# A nanobody interface with the small ubiquitin-related modifier of Aphidinae

The target is the small ubiquitin-related modifier from Aphidinae.

Target sequence: MAVVKSDAHEKINLKVLSQNNAVVQFKIKKHAYLKKLMNAYCERSGLAMGTVRFRYNGQVISEADTPSSLDMEEGDTIEVYQQQTGGQNIFLDYY

Starting nanobody, numbered sequentially along the chain: QVKLEESGGGLVQAGGSLRLSCAASGSISSIDSVGWFRQAPGKEREFVADIYLSDGRTYYADSVKGRFTIYRDNYKNTVYLQMNSLKPEDTAVYYCNADDKSGELSYWGQGTQVTVSS

Computed backbone of the complex, before any changes:
């Protein structure tokens, strides 16, 4: 069986966990800017990028971070939080 | 849809050079990155190099660092792989690959043969 080498497939699966415990999984190159994942998440979820923050191990992810720069591993979780404006969540469909 | 067409392969002696081209057509504005992979007979397909179109960042497999250069021509929607100091172990079919901005789609070319004789 021809198996693609790990360095040629240095994509990892990451989970994005929302405040309502929904999980969306992404596969991304370890050297890609995490901005790609954040944009894809926002588009899929109907969110504006400026209304949410993404965190990994308690730290806010910058758009220029990569899975490699943050030492992310297969199956790691990114948490997404809404910007709090007096408790409102006007950009998420929540039921 | 994106179509990728490789060209520039051929037979070259060890120590020689070749330049591969990957021409993209179709909905190319959706492409985030373009890269090259290679597969020798009986071996796994392996990563060679890629370039991110937004800022031009490049990455290389260790086996080709310092010998291969990936770069693009924005006017021709073409990504090049300049291969210098070629070795017999570089012999393979070289494939162009493009990932889209959503992360859900990946496109592959048909491949171009590179043969390095000793």
């Amino acid at each position: 069986m021809a198996v693609v080498k790990s360095d040629a497939h240095e994509k990892i699966n990451l989970k994005v966990l929302s405040q309502n415990n929904a999980v969306v999984q992404f596969k991304i190159k370890k050297h890609a800017y995490l901005k790609k994942l954040m944009n894809a998440y926002c588009e899929r979820s109907g969110l504006a990028m400026g209304t949410v923050r993404f965190r990994y191990n308690g730290q806010v992810i910058s758009e220029a971070d990569t899975p490699s720069s943050l030492d992310m591993e297969e199956g790691d979780t990114i948490e997404v939080y809404q910007q709090q404006t007096g408790g409102q969540n006007i950009f998420l469909d929540y039921y | 849809q994106v179509k990728l067409e490789e060209s520039g392969g051929g037979l070259v002696q060890a120590g020689g050079s070749l330049r591969l081209s990957c021409a993209a057509s179709g909905s190319i504005s959706s492409i985030d990155s373009v890269g090259w992979f290679r597969q020798a007979p009986g071996k796994e397909r392996e990563f060679v190099a890629d370039i991110y179109l937004s800022d031009g960042r490049t990455y290389y497999a260790d086996s080709v660092k310092g010998r291969f250069t990936i770069y693009r021509d924005n006017y021709k929607n073409t990504v090049y792989l300049q291969m210098n100091s070629l070795k017999p172990e570089d012999t393979a079919v070289y494939y162009c690959n493009a990932d889209d901005k959503s992360g859900e789609l990946s496109y592959w070319g048909q491949g171009t043969q590179v043969t390095v004789s000793s």

All structures and outcomes described here are computed predictions, and none has been measured in an assay.

## Contacts with the target's basic residues

The E104D mutant is predicted to be neutral, so the starting design remains the parent sequence. Glu104, in the binder's CDR3, forms a salt bridge with the target's Arg44, which the shorter Asp104 only grazes. That bridge seems to contribute little in this background.

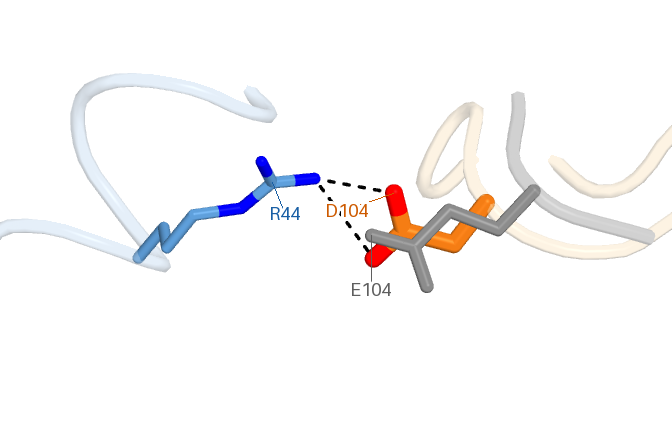
E104D beside target Arg44, with the old side chain in gray, the new one in orange and target residues in blue. Each close-up shows one of several predicted models, with close polar atoms joined by dashes; some don't hold up in repeat predictions, and the text doesn't count them.

S33D/Y52F/S54E comes out ahead in the prediction and becomes the parent sequence. In CDR1, Asp33 replaces a hydrogen bond to the target's Lys29 with a salt bridge and packing. In CDR2, Glu54 pairs with target Lys35, where serine had no stable partner, and Phe52 still rests on target His31 and Ala32 while giving up a hydrogen bond to the Ala32 backbone. The pose shifts, and binder Asn97 gains a hydrogen bond to Lys29. Better charge complementarity is a plausible cause, though no edit can be credited individually.

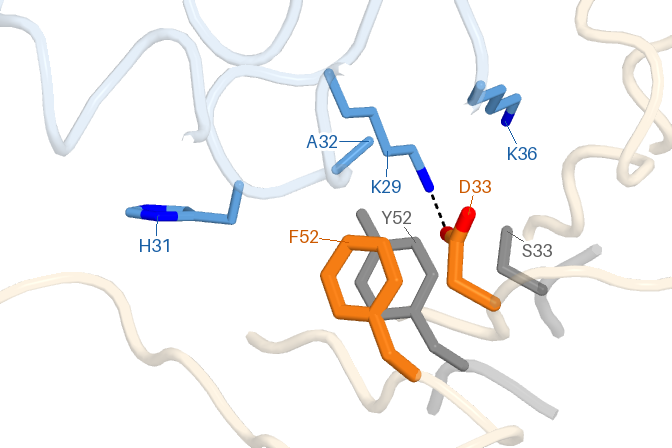
Y52F and S33D with target Lys29, His31, Ala32 and Lys36.

R57Y/N97D/K101E underperforms badly in silico and is discarded. In the parent sequence, Arg57 of CDR2 hydrogen-bonds to the target's His31 backbone and Tyr33 and packs against that tyrosine. In CDR3, Asn97 bonds to target Lys29, while Lys101 merely brushes target Lys36. The mutant cannot be placed reliably, so its contacts offer no explanation.

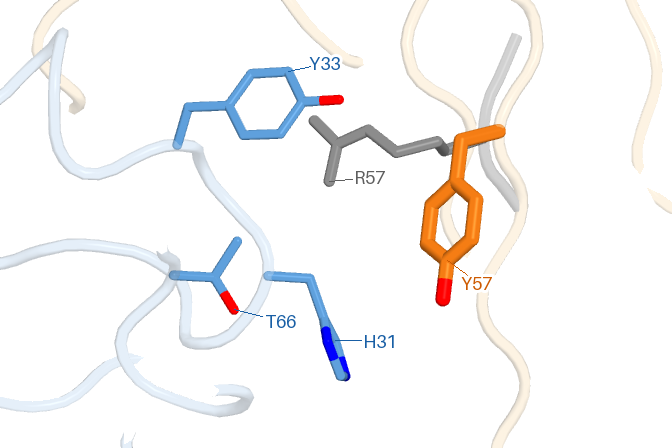
R57Y, laid onto the parent sequence's pose, with target His31, Tyr33 and Thr66.

## CDR3 and the neighbouring loops

G103I is predicted to be beneficial and is carried forward. Gly103 in CDR3 makes only a glancing contact with target Lys36, whereas isoleucine packs against the target's Phe26 and Ile28 on a strand and Lys36, Leu37 and Ala40 on a helix. The pose adjusts, and binder Asn97 loses its bond to Lys29. Because the edit stands alone, the gain belongs to it, probably through burial of nonpolar surface in the groove between strand and helix.

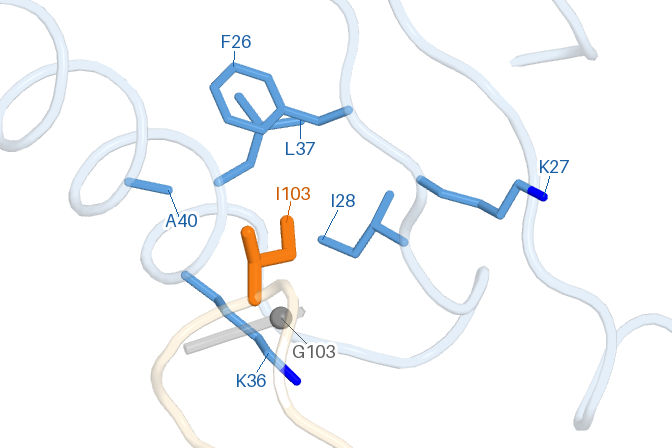
G103I with target Phe26, Lys27, Ile28, Lys36, Leu37 and Ala40.

F52L/D100N/S102D comes out far behind in the prediction and is dropped. Leu52 loses the ring's packing on target His31 and Ala32. In CDR3, Asn100 preserves a backbone hydrogen bond to target Lys36, but Asp102, replacing a serine with little contact, lies near the target's like-charged Glu43. Binder Asp50 gains a bond to His31, while Arg57 loses one and framework Phe47 leaves target Ala8 and His9. Both poorer packing and repulsion may contribute.

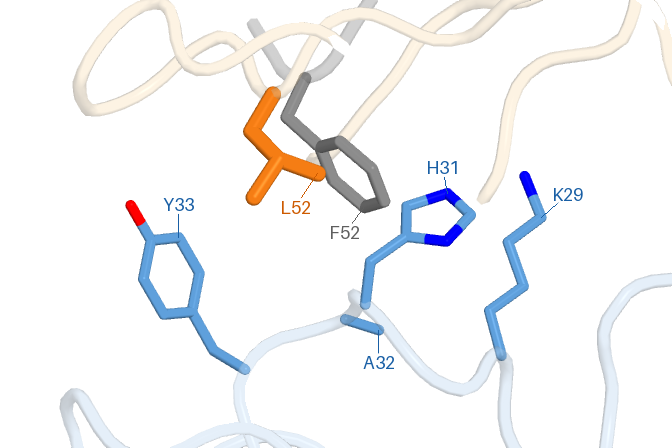
F52L with target Lys29, His31, Ala32 and Tyr33.

K101E alone is predicted to be strongly deleterious and is not retained. Lys101 hardly meets the target, whereas Glu101 packs on target Lys29 and forms a salt bridge with it. Binder Ile103, however, loses contact with target Ala40. The new pairing may pull CDR3 out of its best fit, although the contacts do not fully explain so large a decline.

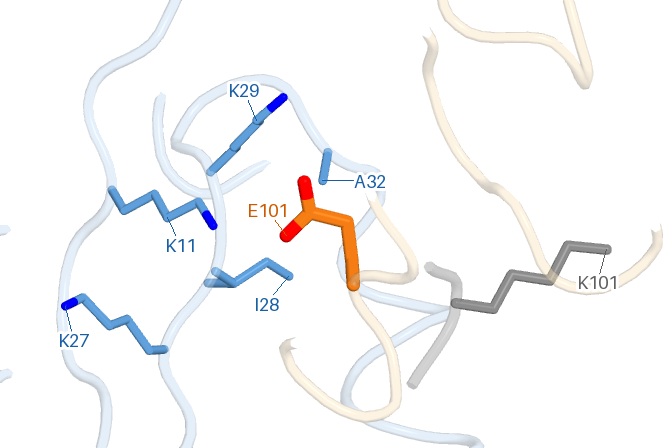
K101E, with the old binder laid onto the new pose, near target Lys11, Lys27, Ile28, Lys29 and Ala32.

For D33E/R57F/S102Q, the prediction is severely damaging, and the parent sequence stands. The edits lengthen the acid paired with target Lys29, remove the arginine's hydrogen bonds to target His31 and Tyr33, and enlarge a serine at the margin of target Lys36. No dependable pose emerges, and the cause remains unresolved.

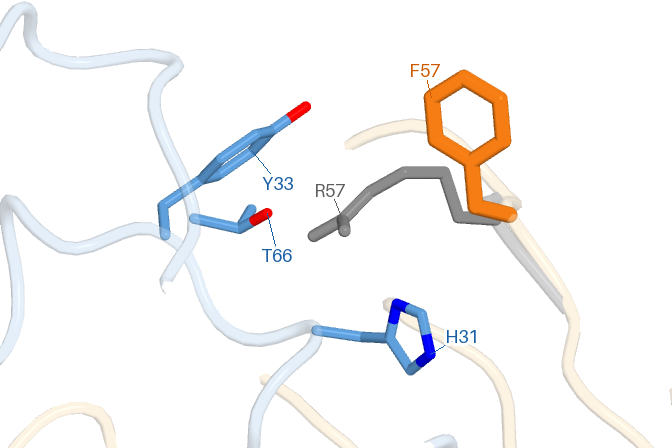
R57F, laid onto the parent sequence's pose, with target His31, Tyr33 and Thr66.

G56D/D99E/E104D outperforms the parent sequence in silico and replaces it. Position 56 in CDR2 has no persistent target contact before or after. In CDR3, Asp99 bridges target Lys11 and Lys29, while Glu99 keeps the Lys11 bridge and packs along Lys29. Asp104 now maintains the salt bridge to target Arg44. Binder Asn97 recovers its bond to Lys29, and Phe47 moves from target Ala8 and His9 to Glu10, which the like-charged binder Asp50 also approaches. The earlier neutrality of E104D points toward the other edits or their combination.

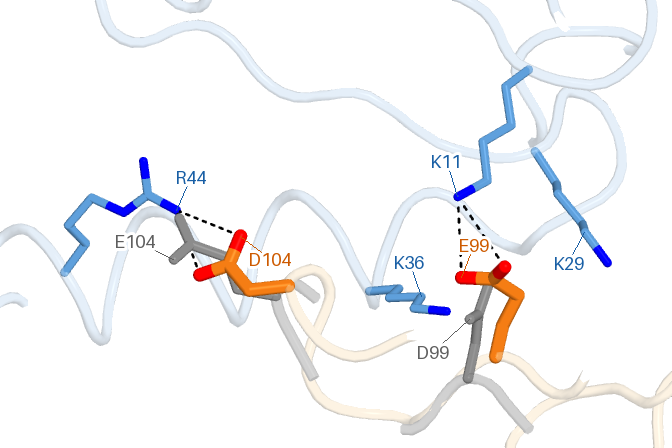
D99E and E104D with target Lys11, Lys29, Lys36 and Arg44.

## The His31–Tyr33 loop and the adjoining lysines

F52N/E54F/D55V underperforms by a wide margin in silico and is set aside. Asn52 gives up the packing on target His31 and Ala32, Phe54 cannot form the salt bridge to target Lys35, and Val55 loses the aspartate's hydrogen bond and packing with target Tyr33. The pose shifts, and binder Arg57 releases the His31 backbone. CDR2 appears to lose several supports at once.

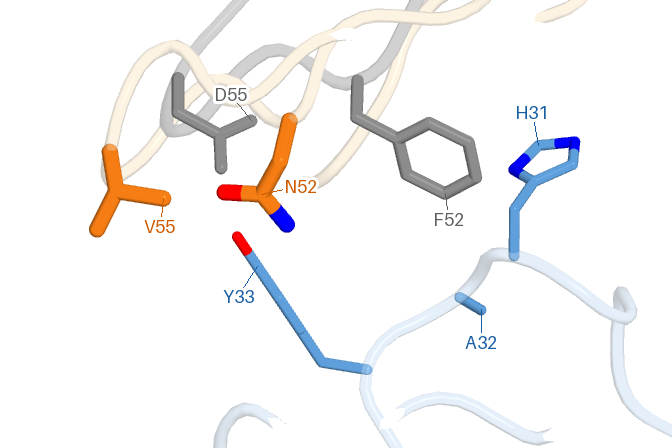
F52N and D55V with target His31, Ala32 and Tyr33.

E99D/K101E/I103G is predicted to be highly damaging and goes no further. Asp99 regains its bridge to target Lys29, and position 101 still only skims target Lys36. Gly103 exchanges all the groove packing for a backbone hydrogen bond to target Lys11. In the altered pose, framework contacts move toward target Ala8 and His9, and binder Asn97 leaves Lys29. The result agrees with the isolated effects of edits at both 101 and 103.

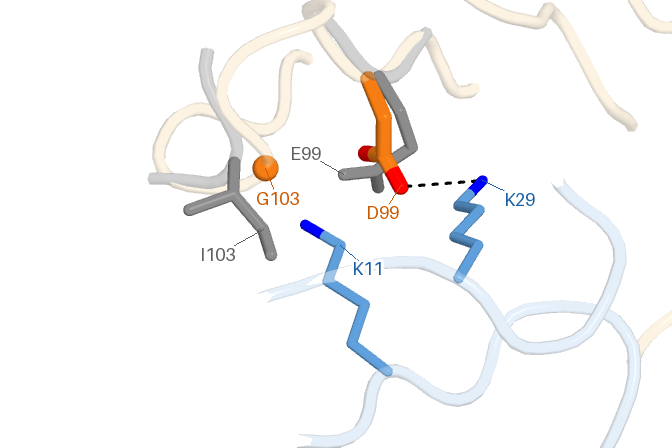
I103G and E99D, with the old binder laid onto the new pose, near target Lys11 and Lys29.

D50E/E54D/R57N falls far behind in the prediction, leaving the parent sequence unchanged. Glu50 in CDR2 retains both the bridge to target Lys29 and the unfavourable proximity to target Glu10. Asp54 no longer pairs with target Lys35, and Asn57 keeps none of the arginine's contacts with target His31 and Tyr33. As the pose moves, binder Asp55 stops packing on Tyr33 and Asn97 loses its bond. The shorter side chains at 54 and 57 may simply lack the reach.

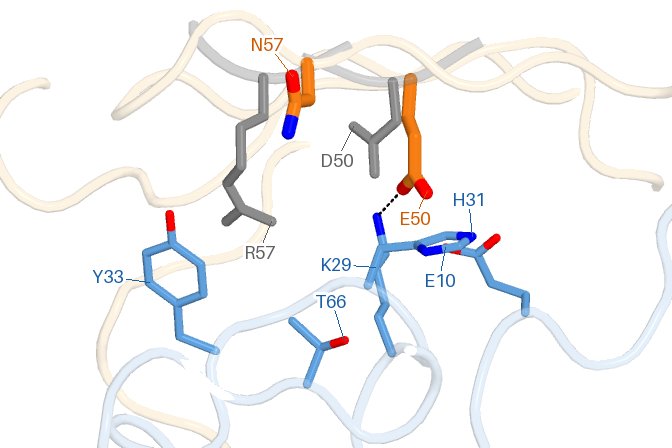
D50E and R57N with target Glu10, Lys29, His31, Tyr33 and Thr66.

D32Y/D33Q/S106W is predicted to be severely deleterious and is discarded. It removes the CDR1 acids that pair with target Lys36 and Lys29, and puts a bulky ring in CDR3 where serine grazes target Lys11. The lost charges are a reasonable suspect, but the pose is too uncertain to confirm this.

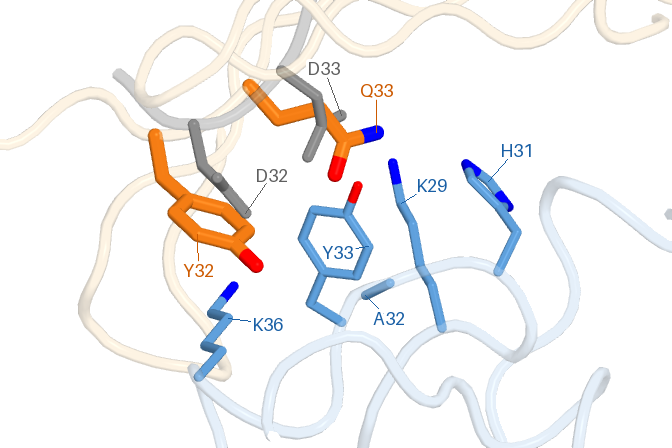
D32Y and D33Q with target Lys29, His31, Ala32, Tyr33 and Lys36.

E54I/K101Q/S106D also underperforms heavily in silico and is dropped. Ile54 trades the bridge to target Lys35 for packing on target Tyr33, while Gln101 and Asp106 lose their predecessors' marginal contacts. The pose changes, breaking the bonds from binder Arg57 to Tyr33 and from Asn97 to Lys29. The added nonpolar contact appears insufficient to compensate.

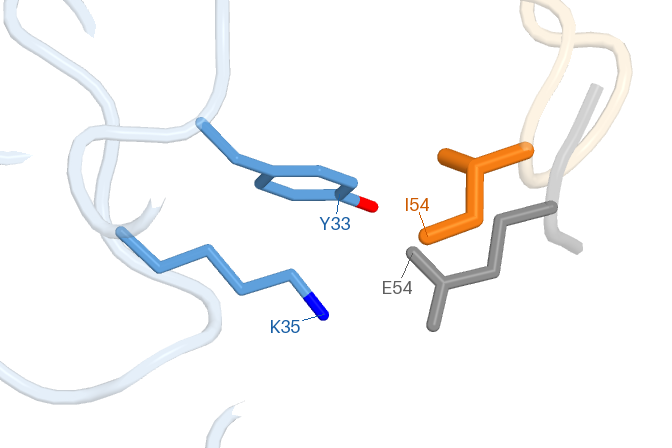
E54I with target Tyr33 and Lys35.

## Packing at the groove and around His31

F52H/Y59A/I103Y comes out far behind in the prediction and is not kept. His52 packs on target Tyr33 instead of His31 and Ala32, while Ala59 in CDR2 still touches His31, and binder Phe47 and Asp50 gain contacts there. Tyr103 keeps target Phe26 and Ala40 and reaches Lys27 and Arg44, but abandons Ile28, Lys36 and Leu37, suggesting that the ring fits the groove poorly. Binder Asp104 and Asn97 also lose their partners.

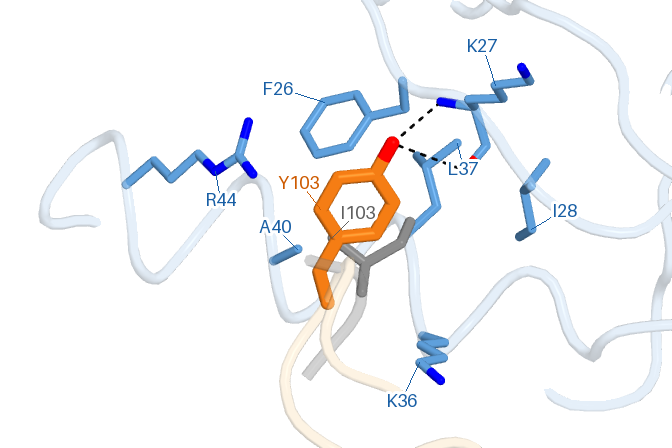
I103Y with target Phe26, Lys27, Ile28, Lys36, Leu37, Ala40 and Arg44.

Y59N/I103L/S106F is predicted to be deleterious, though less severely, and the parent sequence is retained. Asn59 still contacts target His31, Leu103 meets the same groove residues as isoleucine, and Phe106 loses serine's slight contact with target Lys11. Binder Glu99 gains a bridge to target Lys36 as Asn97 loses Lys29. These modest changes do not identify a cause.

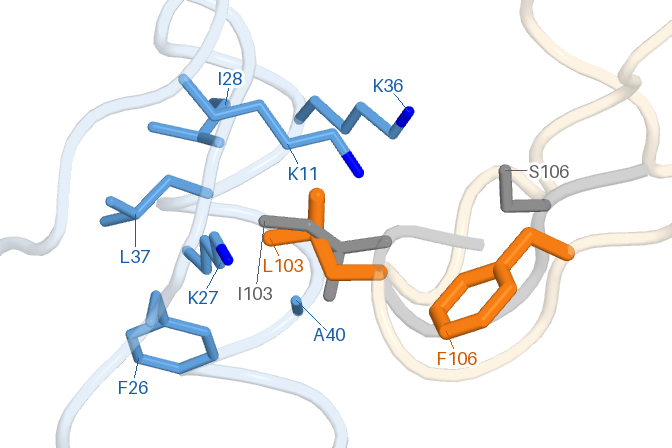
I103L and S106F with target Lys11, Phe26, Lys27, Ile28, Lys36, Leu37 and Ala40.

F52R underperforms sharply in silico and is rejected. Instead of packing on target His31 and Ala32, Arg52 hydrogen-bonds to the His31 backbone and Tyr33 and packs on the latter. In the shifted pose, binder Arg57 loses those very bonds, and Asp55 its Tyr33 packing. The new arginine seems to displace existing interactions while sacrificing the ring's own.

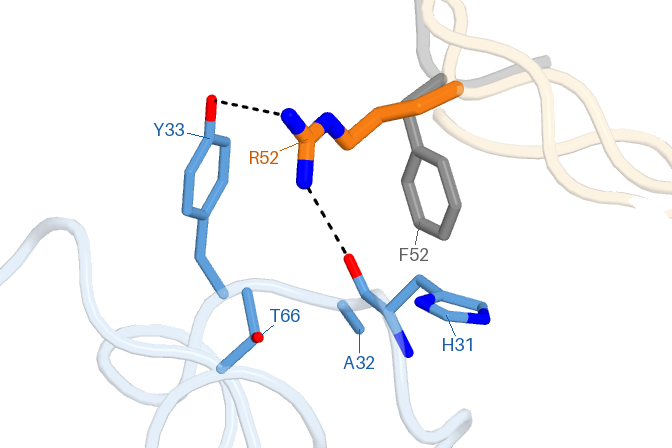
F52R with target His31, Ala32, Tyr33 and Thr66.

Y59L is predicted to be strongly damaging and is not adopted. Leucine, like tyrosine, packs on target His31, and binder Asp50 even moves away from target Glu10. The contacts therefore do not explain the loss, although an aromatic ring may pack against histidine better than any of the replacements tried.

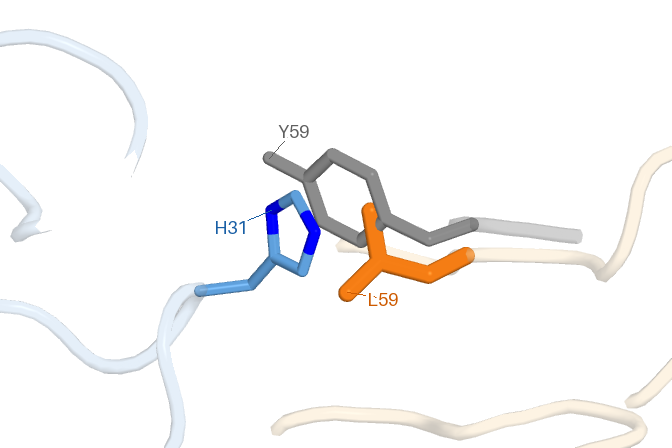
Y59L with target His31.

## What the target wants from a binder

The best design carries S33D/Y52F/S54E/G56D/D99E/G103I/E104D. It comes out far ahead of the starting nanobody in the prediction, with a confidently modelled interface.

Final sequence: QVKLEESGGGLVQAGGSLRLSCAASGSISSIDDVGWFRQAPGKEREFVADIFLEDDRTYYADSVKGRFTIYRDNYKNTVYLQMNSLKPEDTAVYYCNAEDKSIDLSYWGQGTQVTVSS

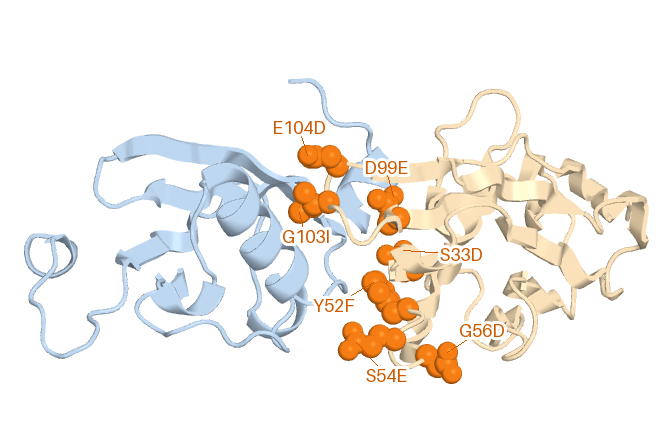
The final complex, with the target in pale blue, the binder in pale orange and side chains that differ from the start as orange spheres.

The predictions favor acidic side chains facing the target's basic residues: binder Asp32 with Lys36, Asp33 and Asp50 with Lys29, Glu54 with Lys35, Glu99 with Lys11, and Asp104 with Arg44. They also favor a branched aliphatic residue at binder position 103, with isoleucine the best supported, to fill the groove lined by target Phe26, Ile28, Leu37 and Ala40. Around the target's His31–Tyr33 loop, the preferred binder residues are the aromatic Phe52 and Tyr59, together with Asp55 and Arg57 for hydrogen bonding.

Single edits argue against glutamate at binder position 101, arginine at 52 and leucine at 59. Combined edits suggest, less securely, avoiding replacement of Arg57, removal of the CDR1 acids, tyrosine at 103 and an acid near target Glu43. An additional salt bridge or hydrogen bond is not in itself predicted to be advantageous, particularly when it disturbs contacts already in place.